# Reshaping a nanobody against a DUF7344 protein, swap by swap

The target is a DUF7344 domain-containing protein from Natrialbaceae, possibly just one domain of it: MTDDGDGRDGPDCSPSPDGDRQARIDELLAALADVRRRYVLYYLRNEHQASLTETARQVAAWDCDRSPSAVRDETLEGVEIELYHVHLPMLEEADVLEYDERSEQLVFRDPPSLVECCLDQCLDGDLEE

The starting binder is a nanobody: QVQLQESGGGLVQAGDSLRLSCTTSGSISSFNALGWFRQAPGEEREFGASISRGGDPYYADSVKGRFTISRDNAKNTVYLQMNSLKAEDTAVYYCAAYERSGGSSGSLFPYWGQGTQVTVSS

Modelled complex:
Amino acid sequence: MTDDGDGRDGPDCSPSPDGDRQARIDELLAALADVRRRYVLYYLRNEHQASLTETARQVAAWDCDRSPSAVRDETLEGVEIELYHVHLPMLEEADVLEYDERSEQLVFRDPPSLVECCLDQCLDGDLEE
Amino acid sequence: QVQLQESGGGLVQAGDSLRLSCTTSGSISSFNALGWFRQAPGEEREFGASISRGGDPYYADSVKGRFTISRDNAKNTVYLQMNSLKAEDTAVYYCAAYERSGGSSGSLFPYWGQGTQVTVSS
């Protein structure tokens, strides 16, 4: 047993098992609390696997309300940079997708039912029209 | 080897403006995009802005309207003009340069600078 507030005795105040479950829920909801991260997941849920650039193009298309073929290169590049450095790390940490650096492919992971339900509920509001 | 050097950081007061510069060892025209990121103490590196080879910018929502990225190809320099600075803009600012690997279908691959400190006192 470690004493409260005393030095560097072994394990300190680790979260309880209920705290671990709550932290996991917070992590999943944080991963979903951005429209561009949800766009990535909508796309990969349908495609199963896609390159980072293909995914960024579809995300940019939805973000700009244009077809993928009408997305300008500079918009694609900005979205691709943001996905790679900001959004993919959060999505990988949540274990809802995997990015294979060597093949440059994103692979959809079987997400928890919480994620599936949230995506289903957000879809009409995110992508209608 | 690509080398990036940031400059122009410092201590300023809230509401002030500051301009960061980043020079490259090679021609900045050879990169697909250039960008600025920032990292506050204890936080992950955050995207701020990028600018394409053609000069079109893209901004994170947190800085849109206050920051302007620009480039001067003749001086091999990319700039970040930061206006209306707030305490939450305090961070180390990093310059990045991107090349698309594997031709037109490859991912953008970053080269990083060493960073310059910006501190905004309230």

Residues are numbered sequentially along each chain, not by an antibody scheme. Every structure and binding effect here is computed rather than measured.

The site is mostly helical and rich in acid. Target Glu74, Glu77, Glu80 and Glu82 are interspersed with Gly78, Val79, Ile81 and His85. From the binder's CDR2 loop, Ser52 rests against target Glu74, and Tyr58 covers Gly78 and Val79. From CDR3, Tyr98 meets target Ile81 and His85, Arg100 forms a salt bridge with Glu80, and Leu108 lies across Glu77, Glu80 and Ile81.

A script picks the swaps, all in the binder. Each mutant is compared with the best design so far, called the parent.

## p.Tyr58Trp

Once p.Tyr58Trp is introduced, the nanobody is predicted to become a tighter binder. Tryptophan keeps this CDR2 position over target Gly78 and Val79, reaches Arg36 and hydrogen bonds to Glu82. Nearby, binder Asp56 gains a salt bridge to target Arg72.

Glycine leaves a flat spot on a helix, and the broader ring probably covers it better. This mutant becomes the parent.

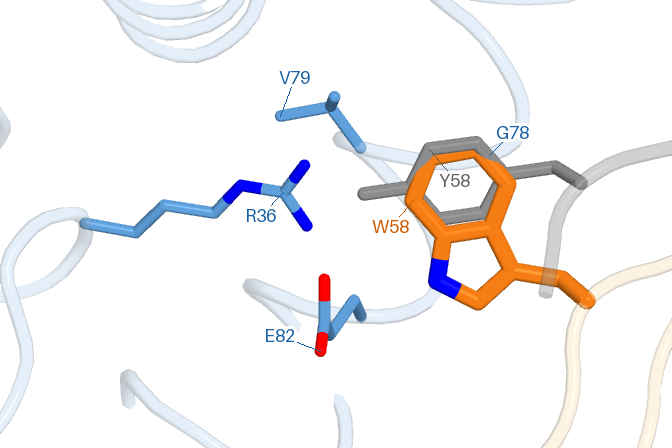
The p.Tyr58Trp swap, with the old side chain in gray, the new one in orange, and target Arg36, Gly78, Val79 and Glu82 in blue. Dashes in these pictures mark polar contacts in a single prediction; the text counts only contacts that most of the models share.

## p.Gly106His and p.Leu108Phe

After p.Gly106His and p.Leu108Phe, the binder is expected to bind far more loosely. In the parent's CDR3, Gly106 only grazes target Thr53 and Glu80, while Leu108 nestles against Glu77, Glu80 and Ile81.

The mutant cannot be placed reliably on the target. The added rings may crowd the loop, though neither can be blamed alone. The parent stays.

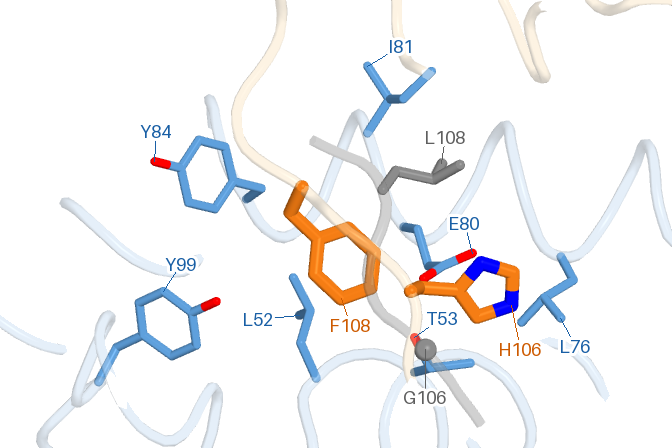
The p.Gly106His and p.Leu108Phe swaps overlaid on the parent's pose, near target Thr53, Glu80, Ile81 and Tyr84.

## p.Asp56Glu and p.Ser104Asn

For p.Asp56Glu with p.Ser104Asn, the predicted effect on binding is favorable. In CDR2, Glu56 keeps the salt bridge to target Arg72, despite approaching the like charge of Glu74. Binder Gly54 gains a backbone hydrogen bond to that same Glu74. In CDR3, Ser104 skims target Thr53 and Arg57, whereas Asn104 finds no lasting partner.

The longer acid may let CDR2 settle more comfortably, but the swaps are not tested separately. Both carry forward.

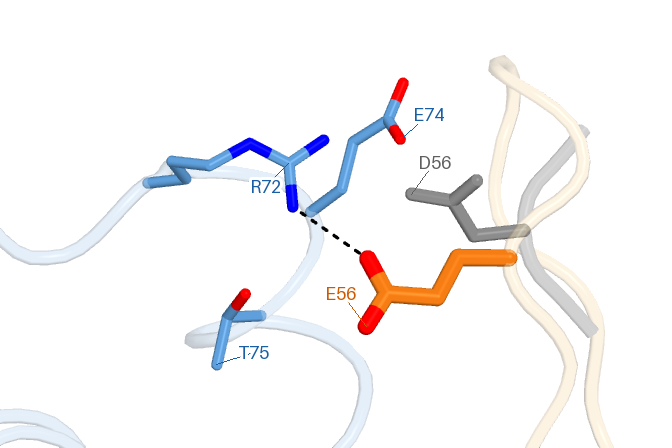
The p.Asp56Glu swap beside target Arg72, Glu74 and Thr75.

## p.Tyr59Phe and p.Leu108Gly

If we introduce p.Tyr59Phe and p.Leu108Gly, we see much looser predicted binding. The parent's Tyr59, in CDR2, hardly reaches target Glu82, while its Leu108 lies directly on the helix.

No dependable complex emerges. Glycine removes the leucine's packing surface and makes CDR3 more flexible, which plausibly matters more than the lost hydroxyl at 59. Neither swap is kept.

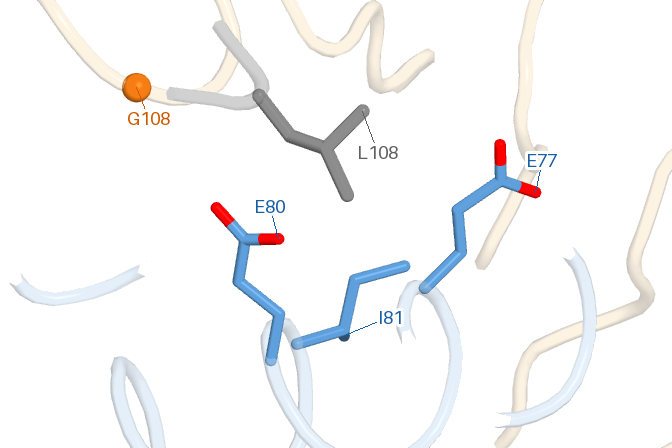
The p.Leu108Gly swap overlaid on the parent's pose, with target Glu77, Glu80 and Ile81.

## p.Asn32Lys and p.Trp58Tyr

Once p.Asn32Lys and p.Trp58Tyr are introduced, the modelled binder becomes weaker. In CDR1, Lys32 still touches target Glu77 but loses the asparagine's hydrogen bond, and no salt bridge replaces it. Binder Tyr58 trades the tryptophan's current packing on target Arg36, Thr75, Gly78 and Val79 for packing and a hydrogen bond at Glu82.

Binder Phe47 and Ser52 also lose their packing on target Ile81 and Glu74, respectively. These losses seem to outweigh any relief as binder Glu56 parts from Glu74. The parent stands.

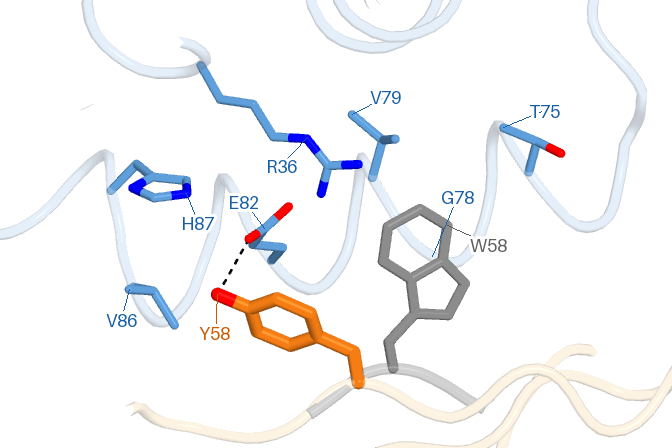
The p.Trp58Tyr swap among target residues including Arg36, Thr75, Gly78, Val79 and Glu82.

## p.Ser50Trp

After p.Ser50Trp, the binder is predicted to hold more loosely. Ser50, in CDR2, sits against target Ile81, and tryptophan extends that contact to Glu77 and Gly78. Binder Tyr98 adds packing on target His85, but the backbone hydrogen bond from binder Gly54 to target Glu74 disappears.

The extra bulk may nudge CDR2 out of place, so touching more of the target need not help. Serine stays.

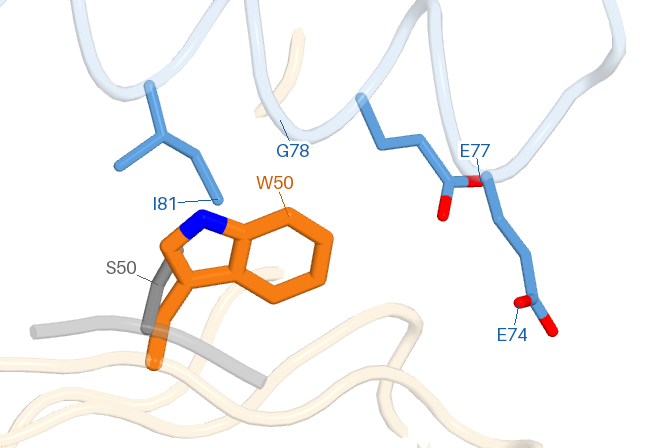
The p.Ser50Trp swap with target Glu74, Glu77, Gly78 and Ile81.

## p.Ser50Pro and p.Arg100Ile

The computed effect of p.Ser50Pro with p.Arg100Ile is strongly unfavorable. In the parent, Ser50 touches target Ile81, and CDR3's Arg100 pairs with target Glu80.

The mutant's position is too uncertain to read contacts from. Isoleucine cannot make a salt bridge, and proline may distort the backbone at the base of CDR2, so either could be responsible. Both are dropped.

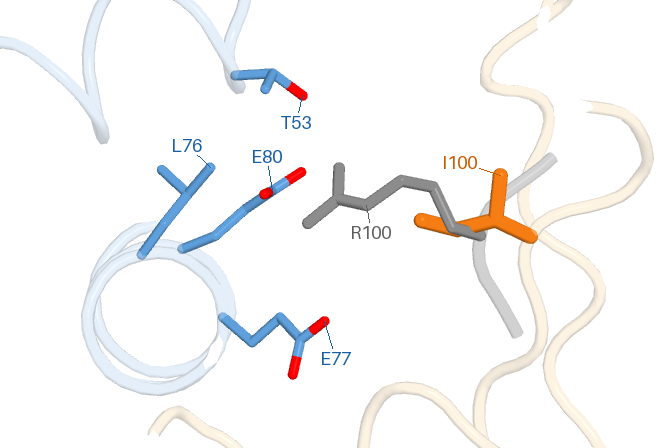
The p.Arg100Ile swap overlaid on the parent's pose, with target Thr53, Leu76, Glu77 and Glu80.

## p.Ser50Gly

If we introduce p.Ser50Gly, the prediction shows looser binding. Without a side chain, position 50 loses steady contact with target Ile81. Binder Trp58 picks up Ile81 while leaving target Val79, and binder Tyr98 gains packing on target His85.

The neighbors may be shifting around a gap. With tryptophan also unfavorable, this spot seems to suit a small side chain, and the parent keeps its serine.

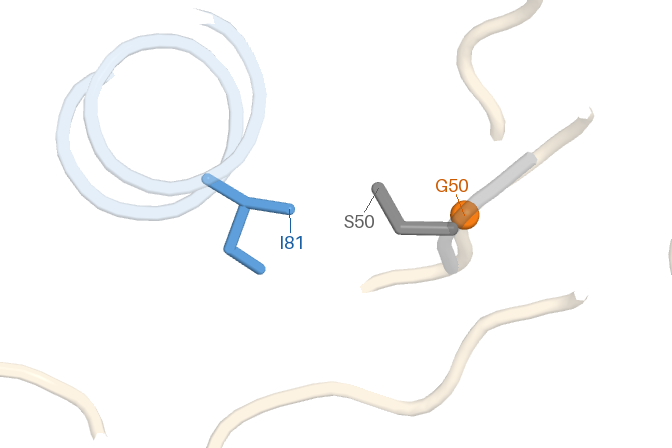
The p.Ser50Gly swap next to target Ile81.

## p.Trp58Ser and p.Leu108Gln

Once p.Trp58Ser and p.Leu108Gln are in place, the binder is predicted to be far weaker. The parent's Trp58 covers the patch around target Gly78, and its Leu108 leans on the one around Ile81.

Both give way to polar side chains, and no trustworthy binding arrangement remains. Losing nonpolar surface from CDR2 and CDR3 together is a likely cause. The parent is unchanged.

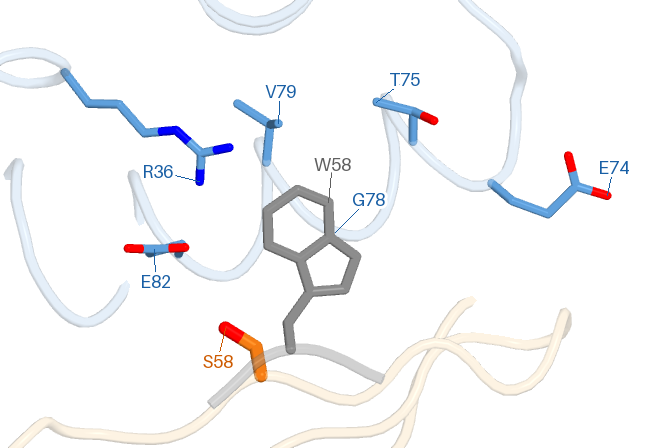
The p.Trp58Ser swap with target residues including Arg36, Thr75, Gly78 and Val79.

## p.Ser50Trp and p.Trp58Asn

After p.Ser50Trp and p.Trp58Asn, the binder is expected to bind less tightly. The new Trp50 reaches target Gly78 as well as Ile81, but binder Asn58 holds none of the old tryptophan's contacts. Binder Phe47 also leaves Ile81, and binder Glu56 loses its salt bridge to target Arg72.

A tryptophan at 50 apparently cannot stand in for one at 58. The mutant is set aside.

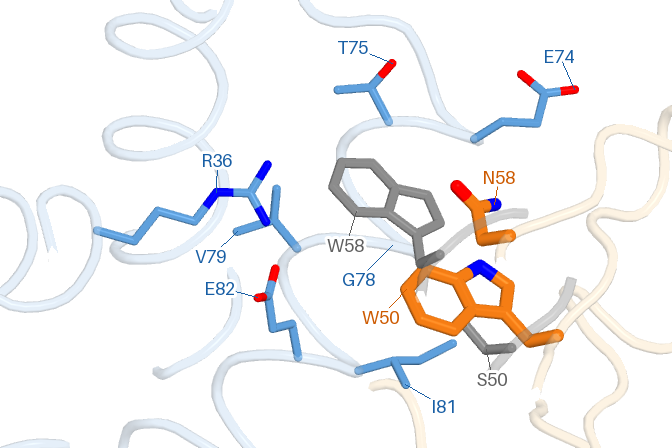
The p.Ser50Trp and p.Trp58Asn swaps with target residues including Thr75, Gly78, Val79 and Ile81.

## p.Trp58Tyr

On its own, p.Trp58Tyr has an unfavorable predicted effect on binding. Tyrosine again touches and hydrogen bonds to target Glu82, giving up Arg36, Thr75, Gly78 and Val79.

This reversal therefore carries a cost even without p.Asn32Lys. Broad coverage of the helix appears to be worth more than that polar contact, and Trp58 stays.

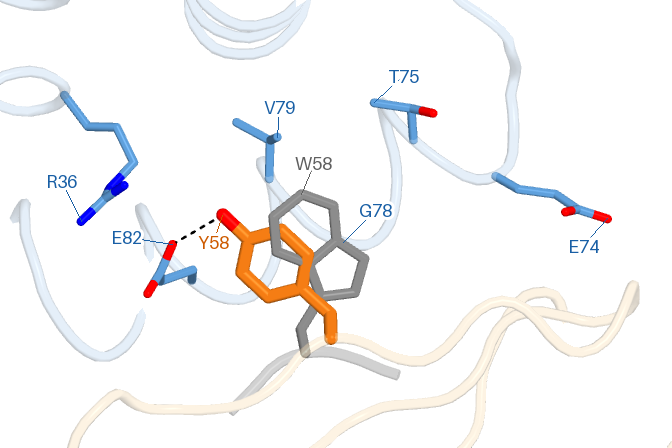
The p.Trp58Tyr swap with target Arg36, Glu74, Thr75, Gly78, Val79 and Glu82.

## p.Glu56Asp and p.Tyr98Ile

If we introduce p.Glu56Asp and p.Tyr98Ile, modelled binding becomes much looser. The parent's Glu56 pairs with target Arg72, while its Tyr98 rests on target Ile81 and hydrogen bonds to His85.

The mutant has no convincing placement. Aspartate reaches Arg72 in an earlier parent, so suspicion falls more on isoleucine, which offers neither a ring nor a side-chain hydrogen bond. Neither swap carries forward.

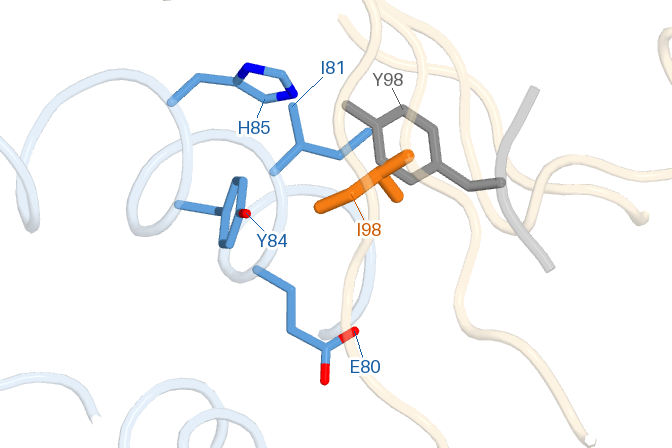
The p.Tyr98Ile swap with target Glu80, Ile81, Tyr84 and His85.

## p.Ser52Thr and p.Leu108Met

Once p.Ser52Thr and p.Leu108Met are introduced, the prediction is a much weaker binder. In CDR2, Thr52 still touches target Glu74 but lacks the serine's hydrogen bond. Binder Met108 meets the same target residues as leucine. Elsewhere, binder Glu56 loses its bridge to target Arg72, while binder Tyr98 gains packing on target His85.

The lost polar contacts may contribute, but they do not clearly explain so large a drop. The parent remains.

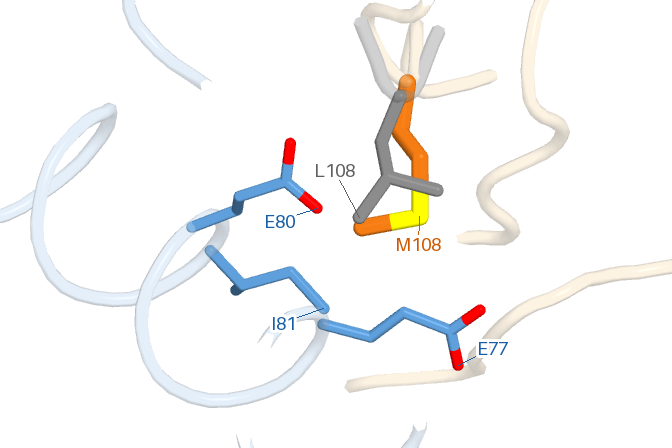
The p.Leu108Met swap against target Glu77, Glu80 and Ile81.

## p.Tyr59Arg and p.Tyr98Gln

After p.Tyr59Arg and p.Tyr98Gln, the binder is predicted to bind far more loosely. The parent's Tyr59 only brushes target Glu82, whereas its Tyr98 engages Ile81 and His85.

The new contacts cannot be assigned reliably. Glutamine can hydrogen bond but has no flat face, which hints that the ring at 98 matters, although the arginine could also hurt. Both swaps are discarded.

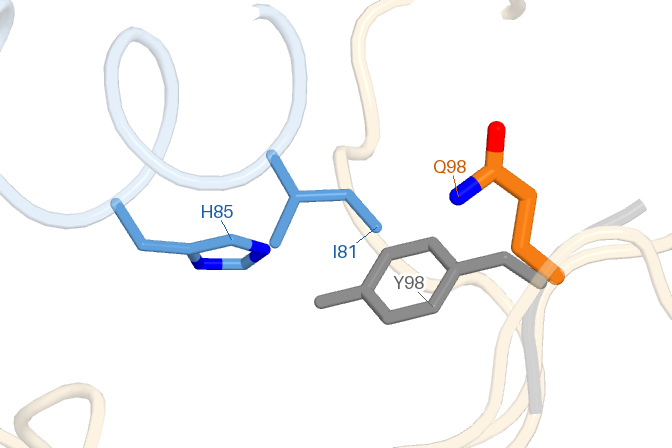
The p.Tyr98Gln swap overlaid on the parent's pose, with target Ile81 and His85.

## p.Leu108Asn

For p.Leu108Asn, the computed effect on binding is strongly unfavorable. Leucine fits against target Glu77, Glu80 and Ile81, and with asparagine the binder finds no well-defined seat.

This swap isolates position 108. Asparagine is branched much like leucine but is polar, suggesting that Ile81 and the carbon stems of the glutamates need a greasy partner. Leucine stays.

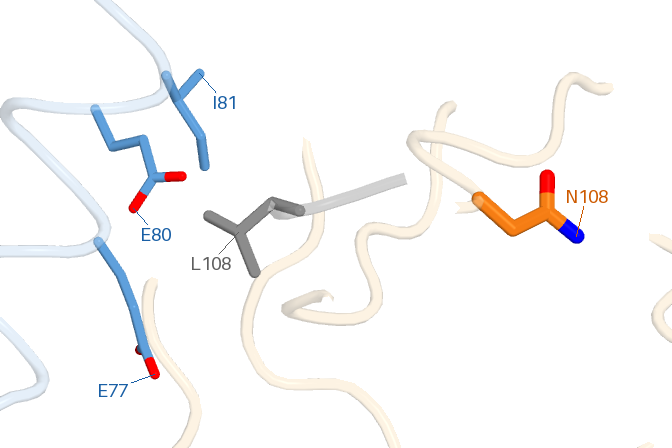
The p.Leu108Asn swap overlaid on the parent's pose, with target Glu77, Glu80 and Ile81.

## p.Pro57Thr and p.Tyr98Trp

If we introduce p.Pro57Thr and p.Tyr98Trp, we see tighter predicted binding. Binder Trp98 keeps the contact with target Ile81 and the hydrogen bond to His85, and now also packs against that histidine. Neither residue at CDR2 position 57 steadily touches the target, but neighboring Glu56 gains a hydrogen bond to target Thr75. Binder Phe47 loses contact with Ile81.

The larger ring, a less constrained CDR2 backbone, or both could explain the gain. Both swaps are kept.

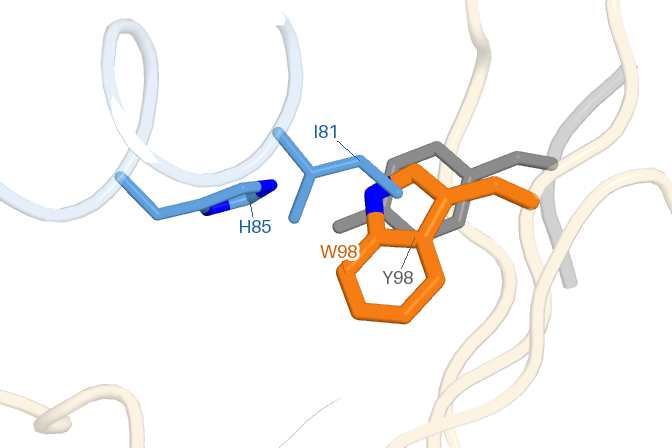
The p.Tyr98Trp swap beside target Ile81 and His85.

## The resulting design

The best design combines p.Asp56Glu, p.Pro57Thr, p.Tyr58Trp, p.Tyr98Trp and p.Ser104Asn: QVQLQESGGGLVQAGDSLRLSCTTSGSISSFNALGWFRQAPGEEREFGASISRGGETWYADSVKGRFTISRDNAKNTVYLQMNSLKAEDTAVYYCAAWERSGGNSGSLFPYWGQGTQVTVSS

It is predicted to bind far better than the starting nanobody, though confidence in its modelled interface is only moderate.

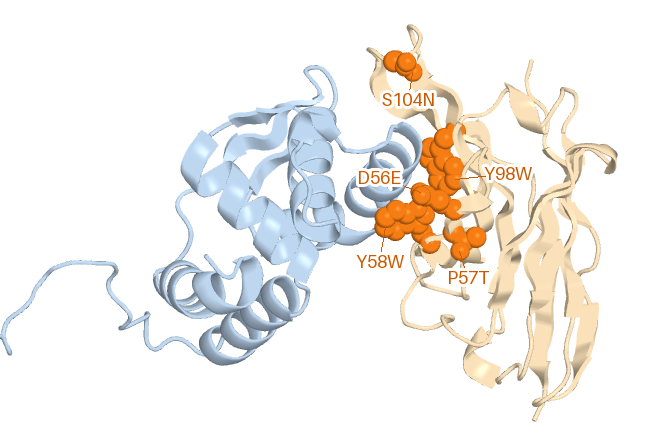
The whole final complex, with the target in pale blue, the binder in pale orange, and side chains that differ from the start as orange spheres.

## What this target wants from a binder

Despite the site's acidity, the predictions favor aromatic and nonpolar anchors. The clearest are binder Trp58, over target Thr75 and Gly78, and binder Leu108, against target Glu77, Glu80 and Ile81. At binder position 98, they favor a ring that can cover Ile81 and hydrogen bond to His85, though that evidence comes from paired swaps. The binder's framework adds Phe37 and Trp112 against target His85, and Phe47 against Val86.

The favored design surrounds these anchors with polar partners. Binder Glu56 and Arg100 form salt bridges with target Arg72 and Glu80, respectively. Binder Ser52 and the Gly54 backbone hydrogen bond to target Glu74, while binder Asn32 and Ser107 do so with target Glu77 and Glu104. At binder position 50, a small serine fares best among the residues tried.

The predictions argue against shrinking Trp58, removing the ring at 98, or making position 50 either bulky or bare. They argue most consistently against replacing Leu108: every mutant that does so, alone or with another swap, is predicted to bind far more weakly.